Fitting an antibody to a charged surface on a glutathione S-transferase family protein

A surface rich in charged side chains is already well served by water, so a binder must replace the hydrogen bonds it displaces while covering whatever nonpolar area is available. The site on this gammaproteobacterial glutathione S-transferase family protein posed that problem, with carboxylates and arginines lying among alanines and leucines.

The target sequence was: MSTTLYGSSSTASLVVHWLLIELGIEHELVLLDFDRREHKAADYLALNPAGRVPTLRIDGLLLTEAAAIALYLADRHPEAGLLPAVGNPASGW

The starting antibody Fv was: VH: QVQLVESGGGVVQPGRSLRLSCAASGFTSDDSYMHWVRQAPGKGLEWVAVMLSINDYIDYVDSVKGRFTISRDNSKNTLYLQMNRLRAEDTAVYYCARYDDSDGRYRPPFLFNGMAVWGQGTTVTVSS VL: DIQMTQSPSSLSASVGDRVTITCRASQGVTRYVGWYQQKPGKAPKRLIYATSKQASGVPSRFSGSGSGTEFTLTISSVQPEDFVTYYCLQHYSSPRTFGGGTKVEIK

This is the structural model for those sequences.
Amino acid sequence: MSTTLYGSSSTASLVVHWLLIELGIEHELVLLDFDRREHKAADYLALNPAGRVPTLRIDGLLLTEAAAIALYLADRHPEAGLLPAVGNPASGW
Amino acid sequence: QVQLVESGGGVVQPGRSLRLSCAASGFTSDDSYMHWVRQAPGKGLEWVAVMLSINDYIDYVDSVKGRFTISRDNSKNTLYLQMNRLRAEDTAVYYCARYDDSDGRYRPPFLFNGMAVWGQGTTVTVSS
Amino acid sequence: DIQMTQSPSSLSASVGDRVTITCRASQGVTRYVGWYQQKPGKAPKRLIYATSKQASGVPSRFSGSGSGTEFTLTISSVQPEDFVTYYCLQHYSSPRTFGGGTKVEIK
């Protein structure tokens, strides 16, 4: 299965890209040129109707919203210890 | 090897319906853009419709909106074009096309690929 | 709708000539541009994608360039099999649109 991150230089895209690297997930990075409105093209809006980045294609899914993507990756990679321990009051979840 | 095979063309009278099929083989990914493109006799190429089923994205050229419906059957890896209220102007060779040209060596869709793989087309003739 | 005005509609060339075909988009289309070759009675074949990237298996004599609204396909030394029809495509905006085509004929 392939993994593709659609992003830009935004903080949200950088967080997701960093997580993919830290988790050792092979991926392609597609950078969209916002000054040229590549994120508003019909083909990108088909992937993300909000016209925002990041969008992550992983495991046959299209995921949007950086926080939701981070939670998805943490749930699928418990060995990395990204999710707070269940029942730990300090986690605030 | 990725292959697309269209079928379902024929000769019909105006006002009738046809359903075109595009059977994909050589892979079973349903997360790539699939298009219908047509070419009237002696004319250029005209984009008709697109579907990206992972996101339920569909769009059409204005001249077919309300008459044509693109759909797919994931279990059969087949794209359909239901064509209702056919007009003489719909006479064309209909091609199915796909952005991704993977043949078992996986490559993610690059947004800027355009139509990498084409079928050989099926002919629709609408005449009285 | 974004129009792709392709020129010329036809041209004549001899084997070995340099051929240039132009598409002008009515609005900016960024890297969402491709070029296609079509032999008579056959399906189109992708030559160029992302404005300038050569598709796999396409001879090196085919190149693409351009930005914004102006795009070109160049055949550096036309070969006998290249005397066919060429189309540009924009897929930045819906509806996606092809240029009107350029028929390259032997002189």

Residues are numbered sequentially along each chain, and antibody residues are marked heavy or light. All structures and outcomes were computed predictions, not measurements. Each design was compared with its parent, the best design up to that point.

The first design combined heavy S53N/R107K with light T30S. Of the old residues, only light T30 in CDR-L1 had steady contacts, resting against target R36 and E38. The predicted effect on binding was favorable, and this became the parent. Light S30 hydrogen-bonded to target E38 and heavy K107 grazed target E28, although heavy D31 lost its salt bridge to target R57. The smaller serine may have presented its hydroxyl more easily, but its contribution was not isolated.

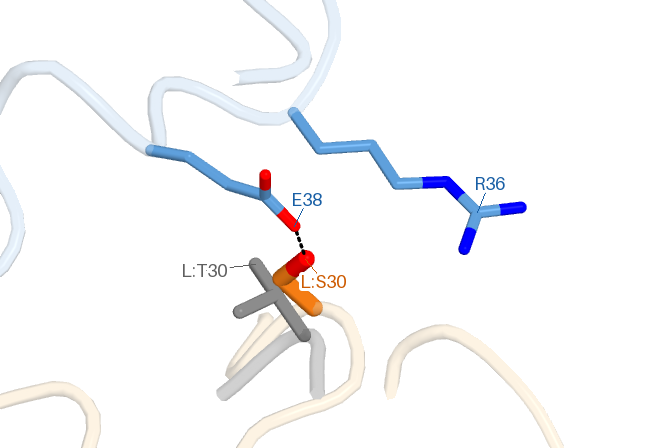
Light T30S is shown beside target R36 and E38, with the old side chain gray, the new one orange and the target's residues blue. These views use one predicted model apiece and draw its polar contacts as dashes; a bond that most other predictions lack is treated as absent in the text.

The second design carried heavy Y33P/P108G and light T51A. Only heavy Y33 in CDR-H1 had engaged the target, bonding to the D43 backbone and lying against D43 and A46. Predicted affinity stood below the parent's. None of the new residues made steady contact, so the uncompensated loss of the tyrosine was a plausible cause.

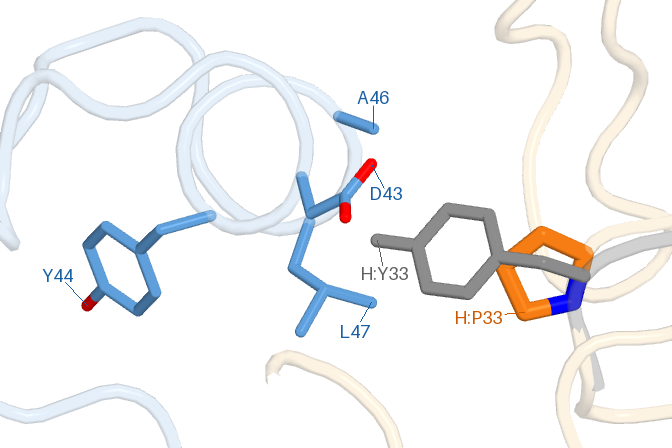
Heavy Y33P is shown with target D43, Y44, A46 and L47.

Next came heavy I54Y/N55L/K107Y. In CDR-H2, heavy I54 had covered target L61 and L62, and heavy N55 had bonded to the target A46 backbone; heavy K107 had grazed target E28. Against the parent, this design lost heavily on predicted affinity. Heavy L55 met target L47 and L62, but its side chain could not hydrogen-bond, and both tyrosines made only glancing contact. Leaving the target backbone without a polar partner probably contributed.

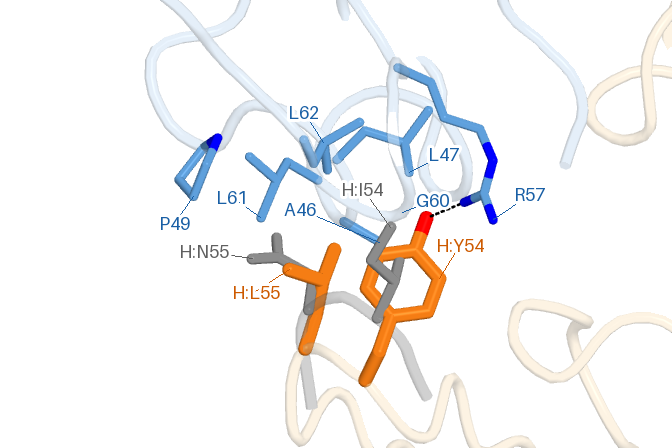
Heavy I54Y/N55L is shown with target A46, L47, R57, L61 and L62.

Heavy D31W was then paired with light Y32N/H91K. Heavy D31 had made a backbone hydrogen bond to target R57, light Y32 had covered target E38 and A41, and light H91 had bonded to target D43. Modelled binding strength seemed level with that of the parent, which was kept. Heavy W31 lay against target L47 and R57, and light K91 formed a salt bridge with target D43, but light N32 scarcely reached target A41. Gains and losses may have cancelled.

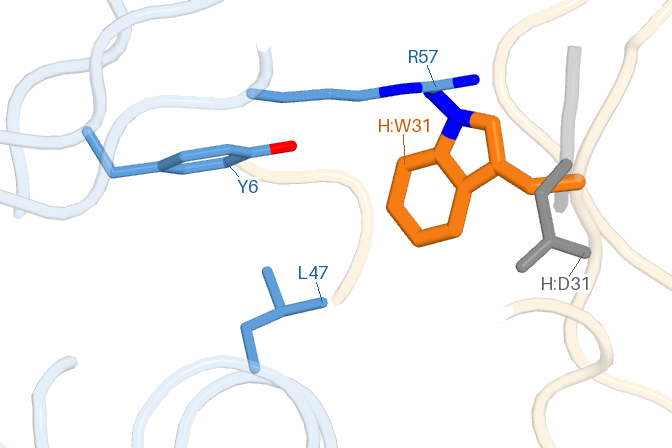
Heavy D31W is shown with target Y6, L47 and R57.

The fifth design joined heavy D30N/Y99Q to light K53N. Heavy D30 had brushed target S2 and R57, heavy Y99 had brushed target D43, and light K53 had no steady partner. These changes were predicted to preserve affinity and were not adopted. Heavy Q99 hydrogen-bonded to target D43, perhaps earning little more than the cost of displacing water.

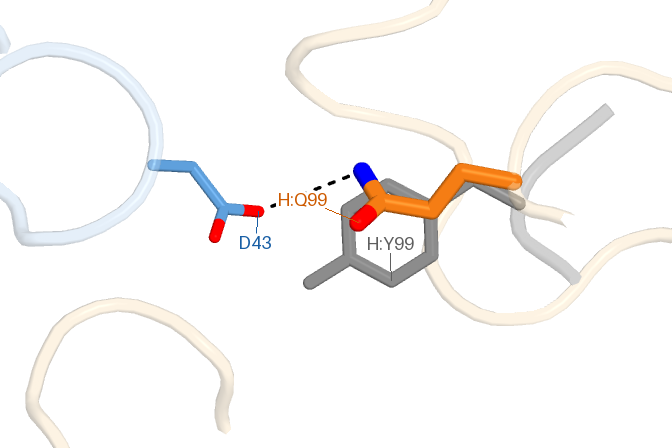
Heavy Y99Q is shown with target D43.

Heavy Y57I was tried with light Y92R/R96H. Heavy Y57 had rested on target A46. In CDR-L3, light Y92 had engaged target R37, A41 and A42, and light R96 had formed a salt bridge with target D43. The computed verdict was strongly unfavorable. The antibody could no longer be placed reliably, so no new contacts could be read. Removing aromatic packing together with a countercharge may have undone the fit.

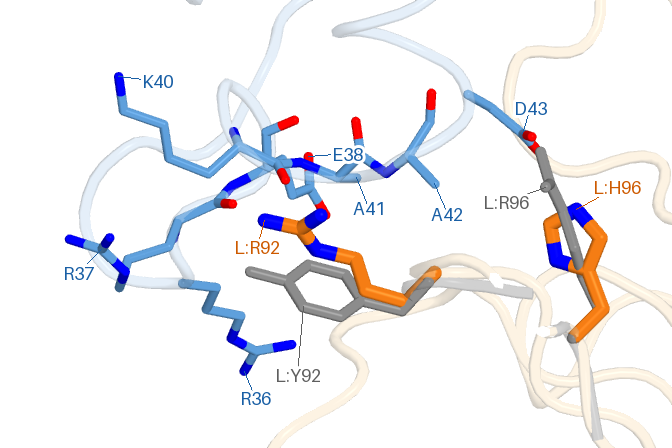
Light Y92R/R96H, laid onto the parent's pose, is shown with target R37, A41, A42 and D43.

Light S30T/Y32F/R96F replaced the serine bonded to target E38, the tyrosine covering target E38 and A41, and the arginine paired with target D43. Predicted affinity fell far below the parent's, again without a dependable binding orientation. This design and the previous one both removed light R96, suggesting that its positive charge mattered, although it was never changed alone.

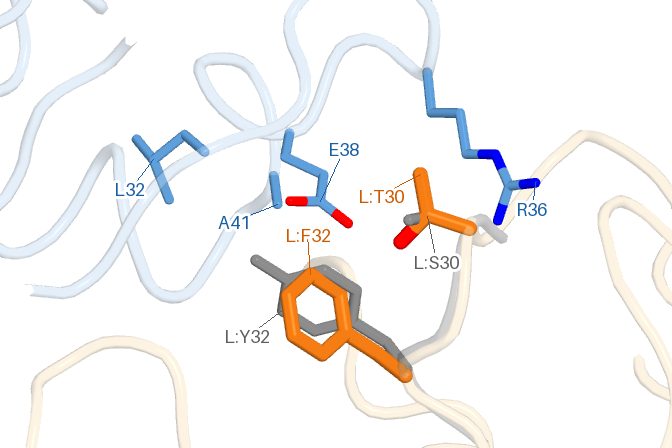
Light S30T/Y32F, laid onto the parent's pose, is shown with target L32, R36, E38 and A41.

The eighth design combined heavy Y99Q/F110T with light R31P. The heavy residues had touched the target only lightly, whereas light R31 had bonded to the target L31 backbone and paired with target E38. The design lost to its parent on computed affinity. Heavy Q99 again bonded to target D43, but heavy T110 made no steady contact, light P31 only skimmed the surface, and light S30 released target E38. Since heavy Y99Q had appeared in a neutral design, the lost arginine was a likelier cause.

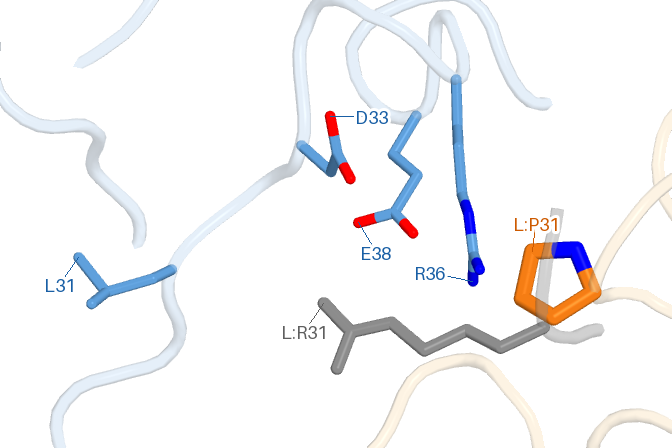
Light R31P is shown with target L31, D33, R36 and E38.

Heavy Y33L/I54L/K107P altered the residues lying on target D43 and A46, on target L61 and L62, and near target E28, respectively. Predicted binding strength seemed about the same, and the parent stayed. Heavy L33 still met target D43, heavy L54 still met target L62, and heavy P107 reached target S2. Heavy Y33's hydrogen bond was apparently dispensable when other packing remained.

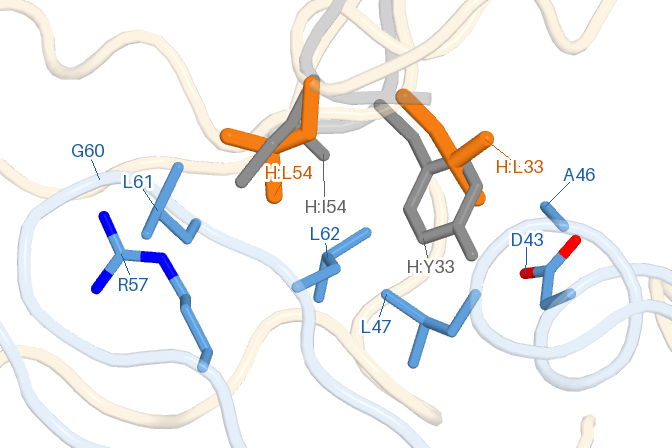
Heavy Y33L/I54L is shown with target D43, A46, L61 and L62.

The tenth design was heavy Y33P/L52N/P108G. Heavy Y33 had held target D43 and A46, heavy L52 had grazed target A46 and L47, and heavy P108 had no steady contact. The changes were predicted to enhance affinity and were carried forward. The antibody shifted, with heavy N52 bonding to the target A46 backbone in place of heavy N55. Heavy P33 settled on target A46 and L47, heavy D56 reached target P49, and heavy D31 regained its salt bridge, while heavy I54 left the target's leucines.

The second design had shared heavy Y33P/P108G but lacked heavy L52N and included light T51A. The contrast suggested that the asparagine's amide supported a pose in which the compact proline could pack.

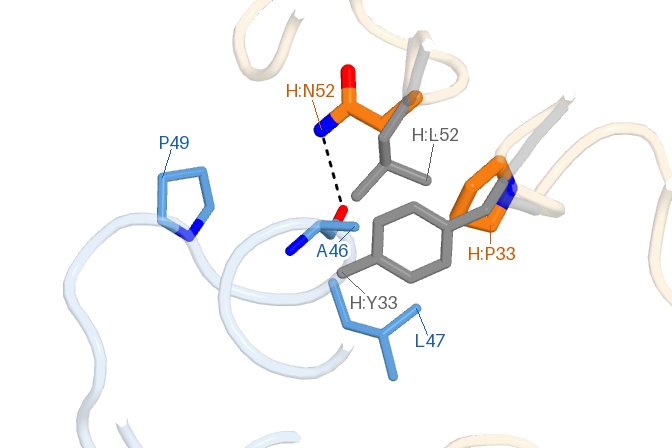
Heavy Y33P/L52N is shown with target A46, L47 and P49, with the old binder laid onto the new pose.

On this parent, heavy Y57L/R105Y was combined with light S30E. Heavy Y57 had bonded to the target A42 backbone and covered target L45 and A46, light S30 had bonded to target E38, and heavy R105 had no steady partner. The predicted verdict was strongly unfavorable, and no trustworthy complex emerged. Repulsion between the new glutamate and target E38, loss of the tyrosine, or both could have been responsible.

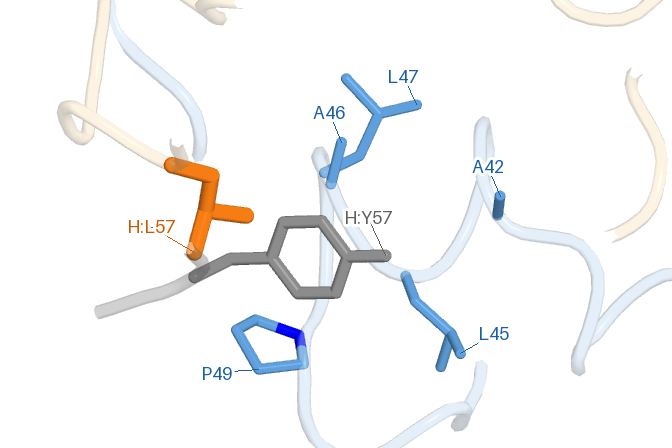
Heavy Y57L is shown with target A42, L45 and A46.

The twelfth design carried heavy D30N/P109S and light V33L. Only heavy P109 in CDR-H3 had a steady contact, with target V30. Computed affinity stood above the parent's, and this design replaced it. None of the new residues touched the target steadily, so the contacts did not explain the gain.

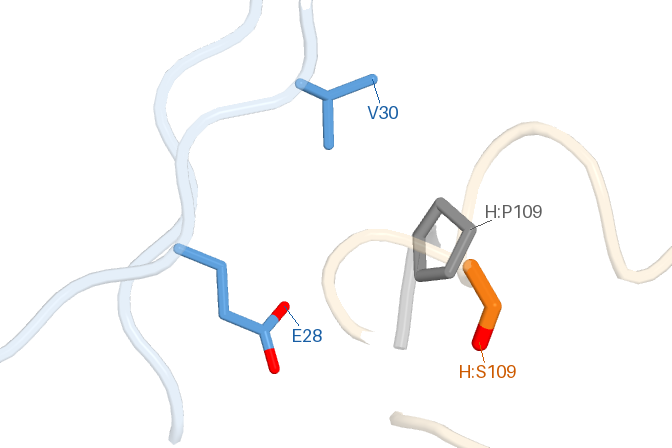
Heavy P109S is shown with target E28 and V30.

Heavy D101H was next combined with light H91Y/Y92M. Heavy D101 had paired with target R57, light H91 had bonded to target D43, and light Y92 had bonded to the target R36 backbone. The design lost by a wide margin on predicted affinity. Each replacement still lay against the target, but those polar interactions were gone, suggesting that packing alone was a poor substitute.

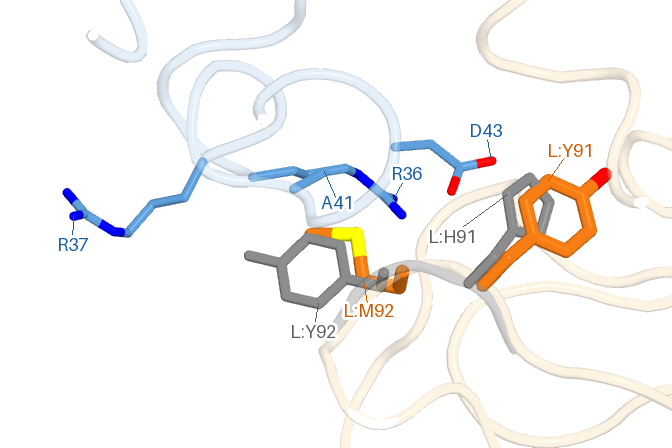
Light H91Y/Y92M is shown with target R36, R37, A41 and D43.

The fourteenth design joined heavy Y57T to light Y92E/S94H. Heavy Y57 had covered target L45 and A46, light Y92 had engaged target R36, A41 and A42, and light S94 had brushed target A42. Modelled binding seemed far weaker than the parent's. Heavy T57 reached only target A46, and light H94 remained peripheral. Light E92 kept the main-chain bond to target A42 but lost the bond to target R36. The shorter side chains probably lacked the tyrosines' reach.

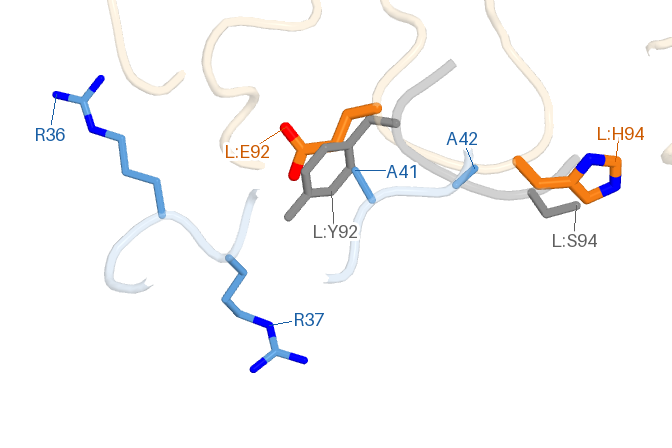
Light Y92E/S94H is shown with target R36, R37, A41 and A42.

Heavy K107P/G108S/F110D reworked CDR-H3, where heavy K107 had leaned on target E28, the heavy G108 backbone had bonded to it, and heavy F110 had covered target L47 and R57. The changes were predicted to reduce affinity. Heavy D110 gained a hydrogen bond to target Y6 and a salt bridge to target R57, while the other replacements only grazed target E28. The new polar contacts apparently did not repay the lost packing and backbone bond.

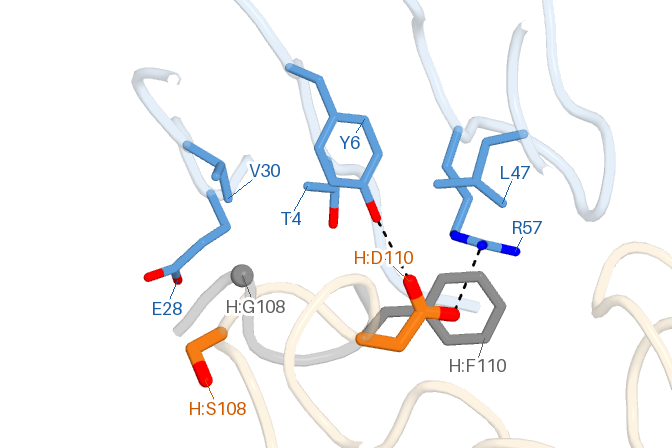
Heavy G108S/F110D is shown with target Y6, E28, L47 and R57.

Heavy Y99L/G108S was tried with light S93G. Heavy Y99 had bonded to target D43, heavy G108 had bonded to target E28, and light S93 had brushed target A42. The computed verdict was neutral, and the parent was retained. Those hydrogen bonds disappeared while light Y92 gained one to the target R37 backbone, so they were probably minor or compensated.

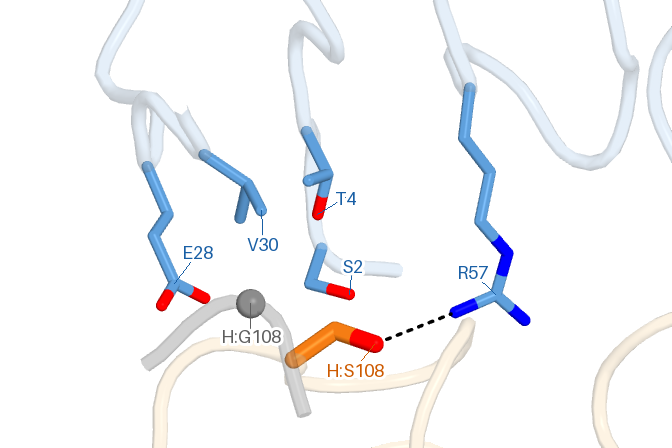
Heavy G108S is shown with target T4, E28 and V30.

The twelfth design was the best overall, with predicted binding far better than at the start. It carried heavy D30N/Y33P/L52N/S53N/R107K/P108G/P109S and light T30S/V33L.

Its sequence was: VH: QVQLVESGGGVVQPGRSLRLSCAASGFTSNDSPMHWVRQAPGKGLEWVAVMNNINDYIDYVDSVKGRFTISRDNSKNTLYLQMNRLRAEDTAVYYCARYDDSDGRYKGSFLFNGMAVWGQGTTVTVSS VL: DIQMTQSPSSLSASVGDRVTITCRASQGVSRYLGWYQQKPGKAPKRLIYATSKQASGVPSRFSGSGSGTEFTLTISSVQPEDFVTYYCLQHYSSPRTFGGGTKVEIK

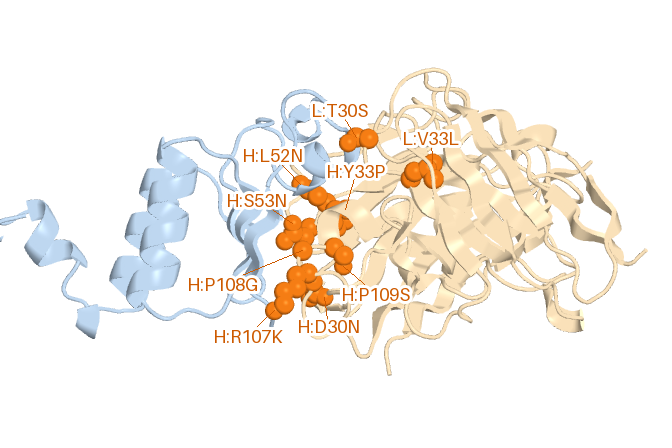
The whole final complex is shown with the target pale blue, the binder pale orange and the side chains that differ from the start as orange spheres.

The predictions favored a binder that answered the target's charges: light R96 and H91 at target D43, light R31 and the small hydroxyl-bearing light S30 at target E38, and acidic heavy D31 and D101 near target R57. They also favored tyrosines at heavy 57 and light 92, an asparagine bonded to the target A46 backbone, and nonpolar cover for target L47 from heavy P33, F110 and L111. Heavy 31 and 99 were comparatively tolerant, and proline at heavy 33 was favored only alongside heavy N52. Although grouped changes left individual credit uncertain, the predictions argued against removing the light-chain arginines at the interface, replacing either favored tyrosine, placing an acid beside target E38, or trading aromatic packing for a new charge pair.